# Shaping a minibinder against a 2'-5' RNA ligase

Let us begin with a tyrosine. It sat on a strand of our target, a 2'-5' RNA ligase from an uncultured bacterium, where the first helix, third helix and tail of a 69-residue minibinder converged. Every structure here was computed, so read each effect on binding as a prediction, never a measurement.

Our target: MERKMNYQLGIYLLLPKKWEEIIGEIKNSLLPLNSSQTTPHISIYNCAIKKESFNTVFDILKRINQKPFSITFDKVKVNINDGYYFLDIPHLKDLSKLQKDIITLINPVRNGLIRQKDIKKIKNGSYSDKQVGYINKYGHARVFDLYNPHITFGISKTDNRKKLVINLTDKVKKIKSKSFEIKEITVGLFEEESNKKEFEKKIKLGII

Our starting binder: SEREDAAEGLLEFFMENDDVTPDEKAVVRELQAMLERARASGDPAERAAGVAEIGARARPIVDKLVMQQ

This is the structural model for those sequences.
């Protein structure tokens, strides 16, 4: 039996170094075994692709002509979903436009591929009809009106969820500047099952 | 201890999570057994070492799950 490796394209925003350090410190406020060592990021879009398509995808994504933009927090909101703790990113036209432009460029070269994790969840009834429709058409459930940008702190299974949310919120509120600039996007190719990163490249926004 | 309780909760979370693969769940079951042995030890150093090893071996799974969010 041959083992076929499945690959996932990831398109995400890394934070400026000062924000990365601050979020890193906040993550250490979780219980010792529960915080992630993964670099803080804001995911924009993920989909299944063939490994050999990565360079084509990267070249197409260079055609993004969106300018650098700022993420500014009006209110700090920390959320919980299935044991994951998140910092919600506020409503931004620039993020919505960026995702839409990326999907428009990538969806034709995705060639109808769907991630194995999504195939499983569709069979298990874990998605709404709208999410299934988006997965079939666009390769991902969290697109357009279902996109909720966020930064993940980590995982915690604790009886004192309210206290953890309060503590995380208080630490984020102490960040002196409530704004940071996004100047580039990061494009990664990952083995779907292991999440091993095969390739990673950056595209600067607002380049001629 | 608090760290032992955190380890137990994390390993239980993995077993209930659909994004944790069958091969990874086999590792998690080994870590659950390791936690039980550590908790049964009368030696505080052995208990602490067991929990530390669980954390180190669980970290790739934590990092994968968080990156996928």
């Amino acid at each position: 039996m041959e083992r076929k490796m499945n690959y996932q394209l990831g398109i995400y925003l890394l934070l400026p170094k000062k924000w990365e350090e601050i979020i890193g410190e906040i993550k250490n406020s979780l219980l010792p075994l529960n915080s992630s060592q993964t670099t803080p990021h804001i995911s924009i879009y993920n989909c299944a692709i063939k490994k050999e398509s990565f360079n084509t995808v990267f070249d197409i994504l260079k055609r993004i002509n969106q300018k650098p933009f700022s993420i500014t927090f009006d209110k700090v909101k920390v959320n919980i979903n299935d044991g994951y703790y998140f910092l919600d990113i506020p409503h931004l036209k620039d993020l919505s436009k960026l995702q839409k432009d990326i999907i428009t460029l990538i969806n034709p070269v995705r060639n109808g591929l769907i991630r194995q994790k999504d195939i499983k969840k569709i069979k298990n009834g874990s998605y709404s009809d709208k999410q299934v429709g988006y997965i079939n058409k666009y390769g991902h459930a969290r697109v357009f009106d279902l996109y909720n940008p966020h930064i993940t702190f980590g995982i915690s299974k604790t009886d004192n969820r309210k206290k953890l949310v309060i503590n995380l919120t208080d630490k984020v509120k102490k960040i002196k500047s409530k704004s940071f600039e996004i100047k580039e996007i990061t494009v990664g190719l990952f083995e779907e099952e292991s999440n091993k990163k095969e390739f990673e490249k950056k595209i600067k926004l607002g380049i001629i | 201890s608090e760290r032992e309780d955190a380890a137990e909760g994390l390993l239980e979370f993995f077993m209930e999570n659909d994004d944790v693969t069958p091969d990874e769940k086999a590792v998690v079951r080994e870590l659950q057994a390791m936690l039980e042995r550590a908790r049964a030890s009368g030696d505080p150093a052995e208990r602490a070492a067991g929990v530390a090893e669980i954390g180190a071996r669980a970290r790739p799974i934590v990092d994968k799950l968080v990156m996928q969010q």

Mutations always refer to the binder. Each mutant was built on, and compared with, the parent sequence, meaning the best design up to that point.

## 1. A56→S + K64→R + Q68→D + Q69→H

On helix 3, A56 had no steady partner, K64 hydrogen-bonded to the target's E193 backbone, and Q68 grazed the surface. Terminal Q69 lay against target Y84, our tyrosine. Predicted affinity was about unchanged, and the parent sequence stayed. D68 gained salt bridges to target R115 and K117, and H69 reached F86, but R64 lost the backbone bond. Perhaps gains and losses cancelled.

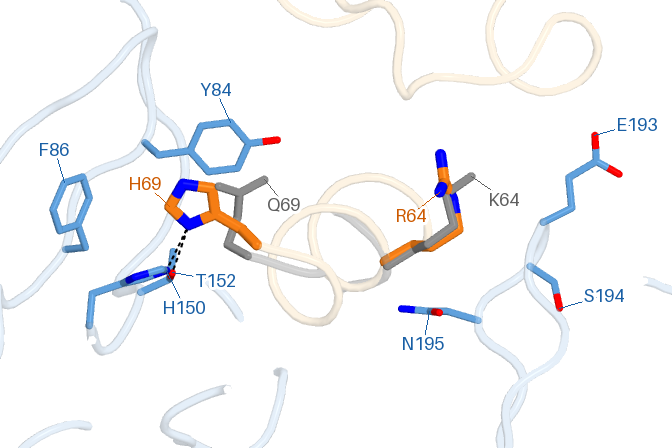
Q69→H and K64→R, old side chains gray and new ones orange, with target Y84, F86 and E193 in blue. These views use one predicted model apiece and draw its polar contacts as dashes; the text goes by what most predictions agree on, which may be fewer bonds.

## 2. A7→S + L10→R

On helix 1, A7 brushed target L33 and L10 rested against it. This mutant was predicted to bind more weakly. S7 found no partner and R10 only skimmed that loop, suggesting that a useful hydrophobic contact had gone.

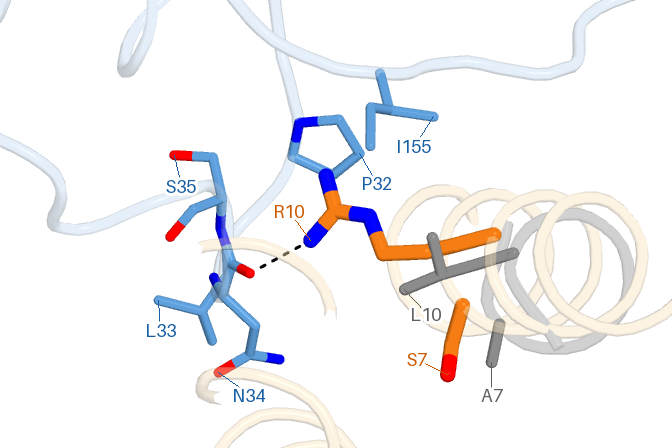
L10→R and A7→S near target L33, N34 and S35.

## 3. E2→Q + A7→L + L10→Q + D63→N

E2, A7 and L10 faced target L31 or L33, while D63 on helix 3 hydrogen-bonded along the target's S36–T38 loop. Predicted affinity was far lower. The binder could not be placed reliably, so no contacts tell us why.

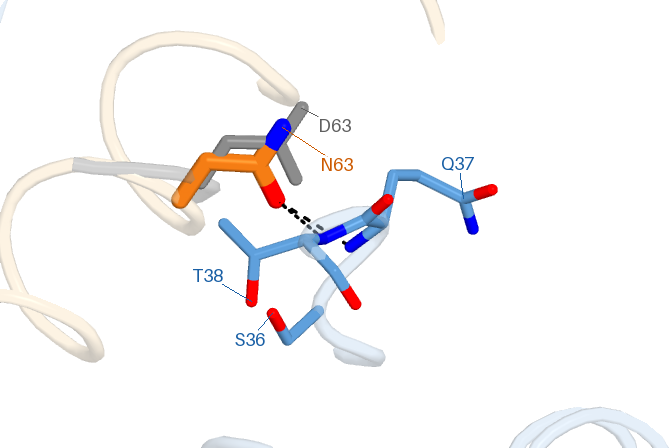
D63→N beside target S36, Q37 and T38.

## 4. F13→L + N17→Q + D19→A + D63→G

F13 leaned on target Y84 and I155. In the following loop, N17 grazed Y84 and D19 paired with target K117 and K121; farther along, D63 held the S36–T38 loop. The combination was predicted to diminish binding. L13 left Y84, A19 lost the salt bridges, and G63 kept only a backbone bond to T38. Any of these losses could have mattered.

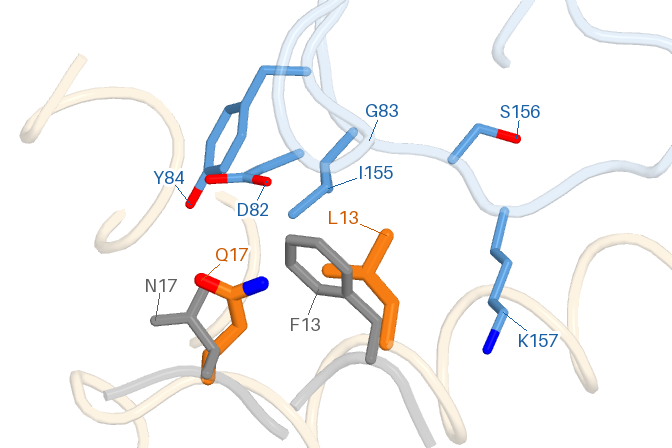
F13→L and N17→Q near target Y84, I155 and K157.

## 5. A6→E + K64→F + L65→S + V66→A

A6 lay at the interface's edge, K64 met the target's E193–N195 loop, and L65 and V66 together covered target Y84, T152 and I155. These mutations were predicted to destabilize the complex severely. No dependable arrangement emerged, though shrinking neighboring hydrophobic side chains was a plausible cause.

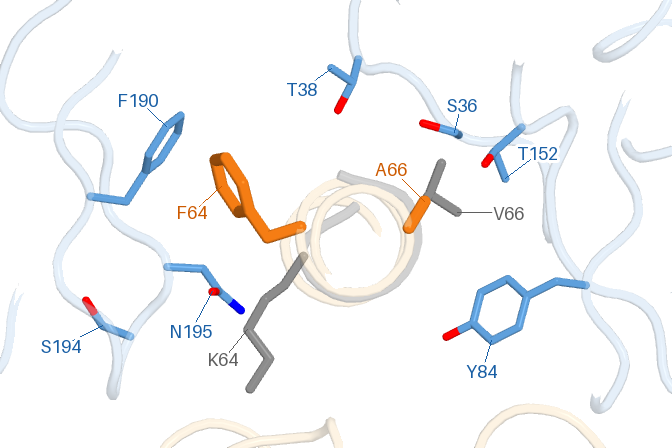
V66→A and K64→F with target S36, T152, S194 and N195.

## 6. K25→R + Q69→Y

K25 on helix 2 had no lasting contact, while Q69 touched target Y84 and T152. Predicted affinity was higher, and this became the parent sequence. Y69 nestled among target Y84, F86, R142 and H150 and hydrogen-bonded to N81. Since R25 stayed unengaged, the likelier explanation was a ring suited to aromatic neighbors, with a hydroxyl for a polar one.

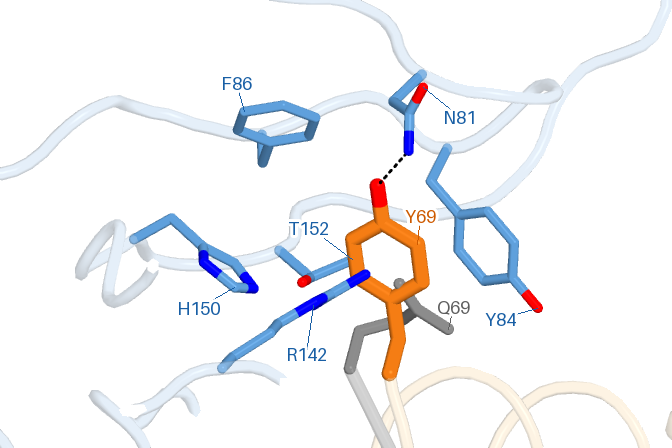
Q69→Y among target N81, Y84, F86 and H150.

## 7. R59→Q + Y69→Q

R59 on helix 3 contacted target Q37 and the S35 backbone, and Y69 occupied the aromatic pocket. The pair was predicted to diminish binding. Q59 preserved the arginine's contacts, whereas Q69 lost target N81 and F86, which pointed toward the missing tyrosine.

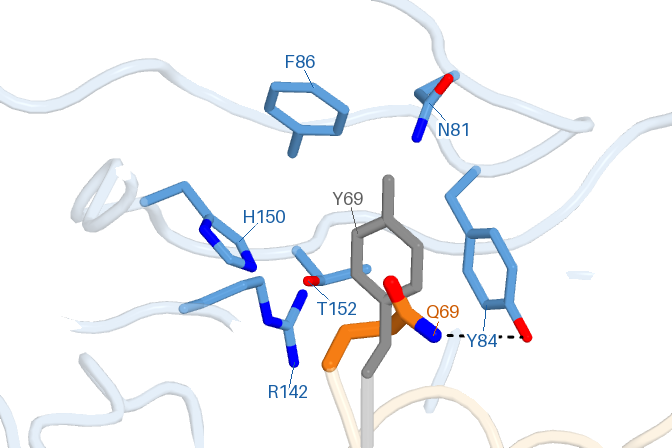
Y69→Q with target N81, Y84 and F86.

## 8. L10→M + D18→W + E24→D + Y69→R

L10 now rested on target N34, D18 and E24 skimmed target S126 and E193, and Y69 filled its pocket. This mutant was predicted to bind much more weakly. M10 and W18 found new partners, but R69 lost target N81 and F86 and brought positive charge near target R142. Repulsion may have compounded the loss of the ring.

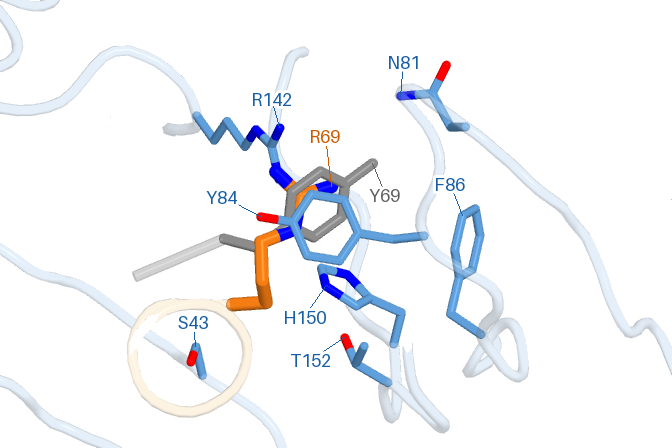
Y69→R near target Y84, R142 and H150.

## 9. R59→A + D63→T + V66→A + Y69→S

R59 and D63 held the target's S35–T38 loop, V66 touched target S36, T152 and I155, and Y69 sat among the aromatics. Predicted affinity was much lower. Both alanines scarcely reached the target, T63 lost the S36 bond, and S69 kept only target Y84. The smaller side chains probably left the interface underfilled.

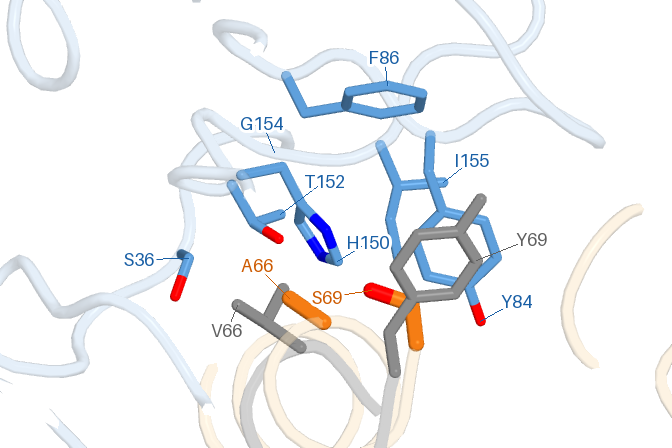
Y69→S and V66→A with target Y84, F86, T152 and I155.

## 10. R59→Q + Y69→H

Again R59 started against target S35 and Q37, and Y69 in its pocket. What about a different ring? The mutations were predicted to destabilize the complex. Q59 retained its partners, but H69 lost target N81, F86 and H150, so the smaller, more polar ring apparently could not replace tyrosine.

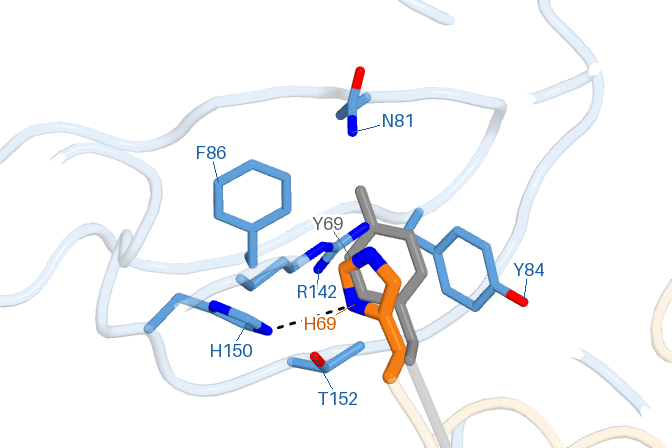
Y69→H among target N81, Y84, F86 and H150.

## 11. V51→Q

V51 on helix 3 made glancing contact with target L33. Predicted affinity hardly moved, and the parent sequence remained. Q51 had no steady partner, as you might expect of a peripheral position.

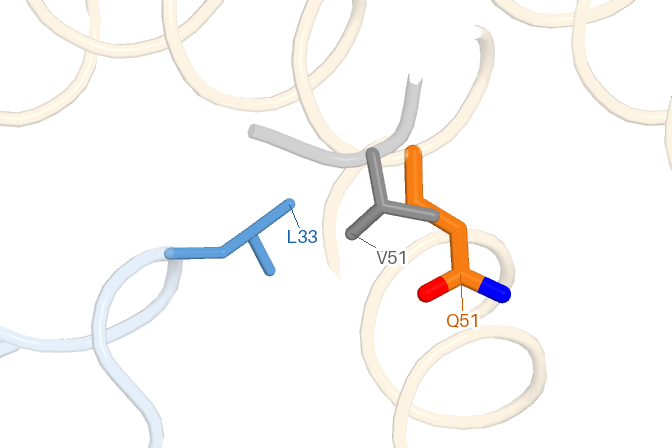
V51→Q near target L33.

## 12. A7→F

A7 likewise just brushed target L33. This mutant was predicted to bind about as tightly and was not kept. Even the large ring found no lasting contact, so its extra hydrophobic surface seemingly went unused.

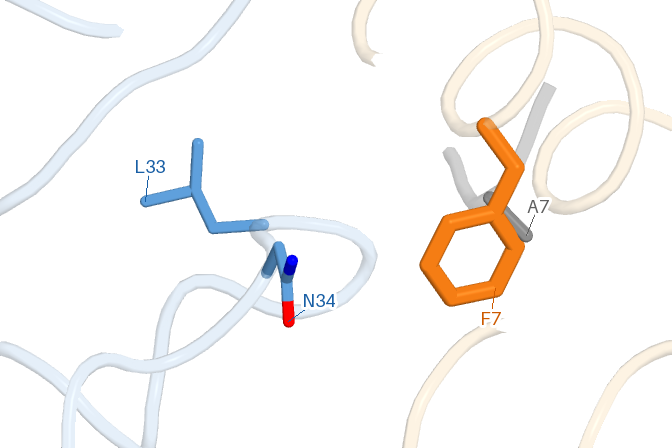
A7→F near target L33 and N34.

## 13. M67→F

Near the end of helix 3, M67 lay among target Y12, T38, H41, F190 and N195. The mutation was predicted to boost binding and entered the parent sequence. F67 occupied much the same site, its backbone bonding to H41, while binder Q68 gained a hydrogen bond to N195. Here we can credit a single mutation, probably because a rigid ring fitted the aromatic walls better than flexible methionine.

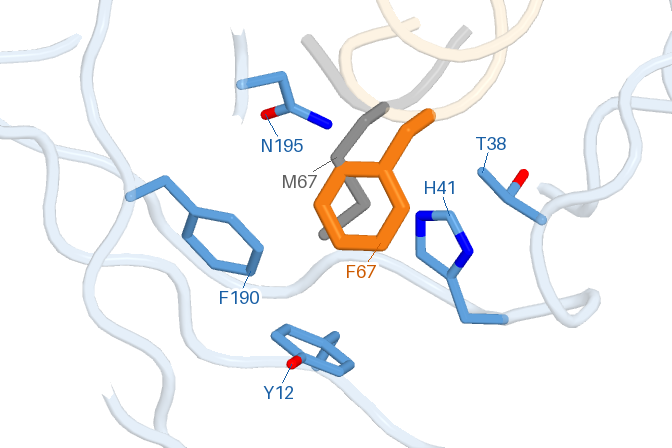
M67→F among target Y12, H41 and F190.

## 14. A6→V + D19→N + R59→I + D63→G

A6 grazed target L33, D19 paired with target K121, and R59 and D63 engaged the loop around target Q37. Predicted affinity was lower. V6 settled against L33, but N19 lost the salt bridge, I59 disengaged, and G63 made no hydrogen bonds to the target. Those losses presumably outweighed the gain.

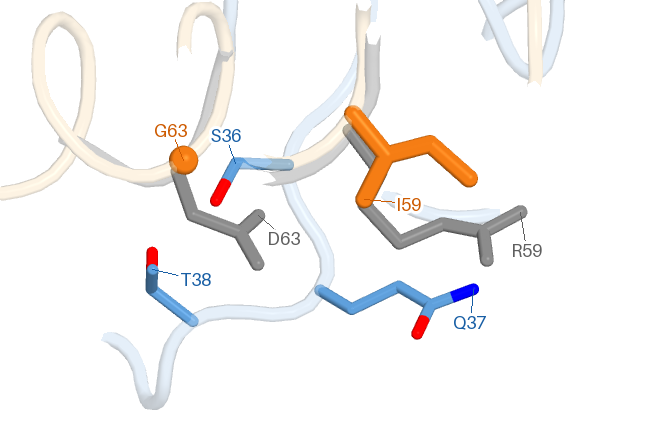
D63→G and R59→I beside target S36, Q37 and T38.

## 15. E2→D + A6→S + A7→V + R59→Q

E2 had no steady partner, A6 and A7 skimmed target L33, and R59 leaned on target Q37. This set was predicted to stabilize the complex and was carried forward. S6 hydrogen-bonded to target N34 and the P32 backbone, and Q59 to the S35 backbone, while D2 and V7 made little or no contact. A better grip on that loop seemed likely, although no mutation was tested alone.

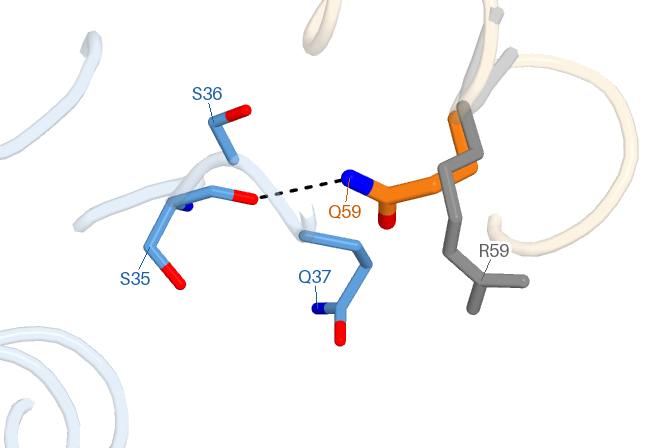
R59→Q beside target S35, S36 and Q37.

## 16. E16→D + G55→A

E16 on helix 1 formed a salt bridge with target K157, and G55 on helix 3 was unengaged. Predicted affinity was essentially the same, leaving the parent sequence in place. The shorter acid still reached K157 and A55 found no partner, which probably explained the tie.

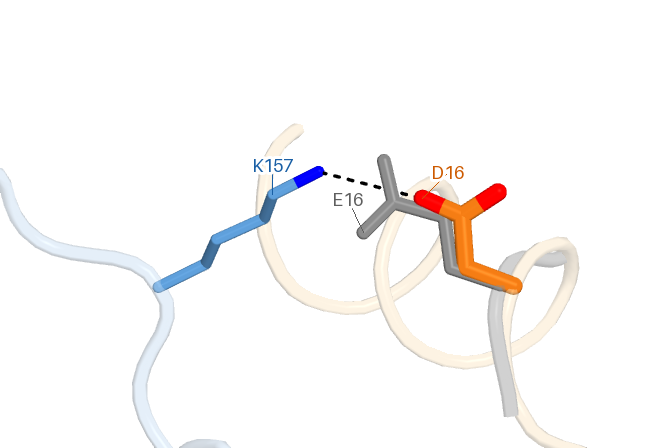
E16→D beside target K157.

## 17. V66→E + Y69→Q

V66 fitted against target S36, T152, G154 and I155, and Y69 occupied its pocket. The mutant was predicted to bind far more weakly. E66 gained a salt bridge to target K27 but left G154 and I155, Q69 lost target N81 and F86, and binder Q68 lost its hydrogen bonds. The drop exceeded that of mutant 7, which also carried Y69→Q, suggesting that a charge suited this snug site poorly.

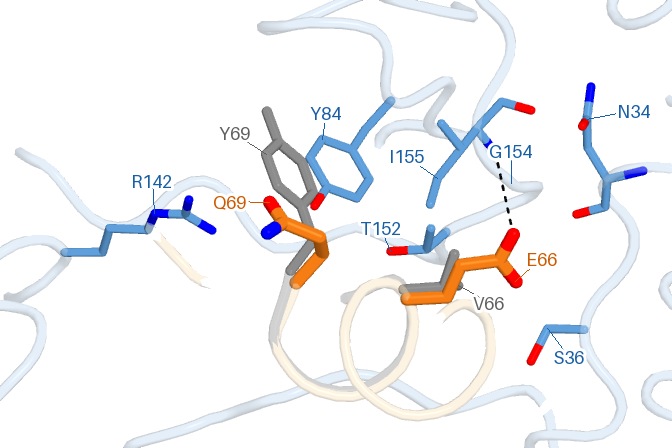
V66→E and Y69→Q with target S36, Y84, T152 and I155.

## What this target wants

The best design was mutant 15, carrying E2→D + A6→S + A7→V + K25→R + R59→Q + M67→F + Q69→Y. It was predicted to bind far more tightly than the start, with a confidently modeled interface.

Our final binder: SDREDSVEGLLEFFMENDDVTPDERAVVRELQAMLERARASGDPAERAAGVAEIGARAQPIVDKLVFQY

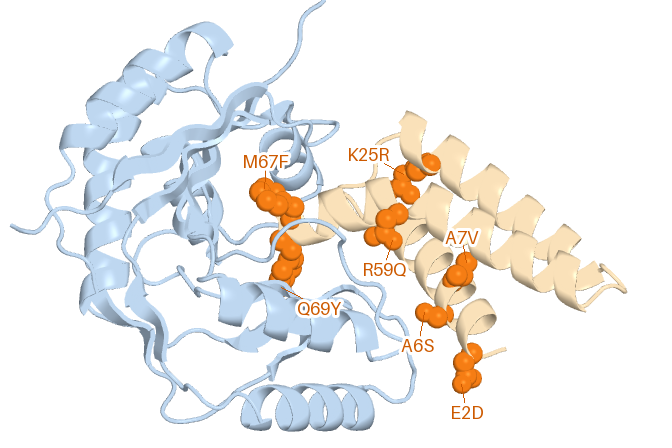
The final complex, with the target pale blue, the binder pale orange and side chains that differ from the start as orange spheres.

So what should you take away? The predictions favored an interface carried by the end of helix 3 and the tail: phenylalanine at 67 against target Y12, H41 and F190, and tyrosine at 69 among target Y84, F86 and H150, within reach of N81. Beside them, the best design kept hydrophobic L65 and V66.

Along the target's P32–T38 loop, the predictions favored hydrogen-bonding side chains, with serine at 6, glutamine at 59 and aspartate at 63. Hydrophobic L10 and F13, and acids facing target K121 and K157, completed the interface, though the evidence for all these supporting positions came from combined mutations.

Binder positions 7 and 51 offered little. The predictions argued against replacing Y69, especially with a positive charge near target R142, against shrinking or charging V66, and against giving up D63.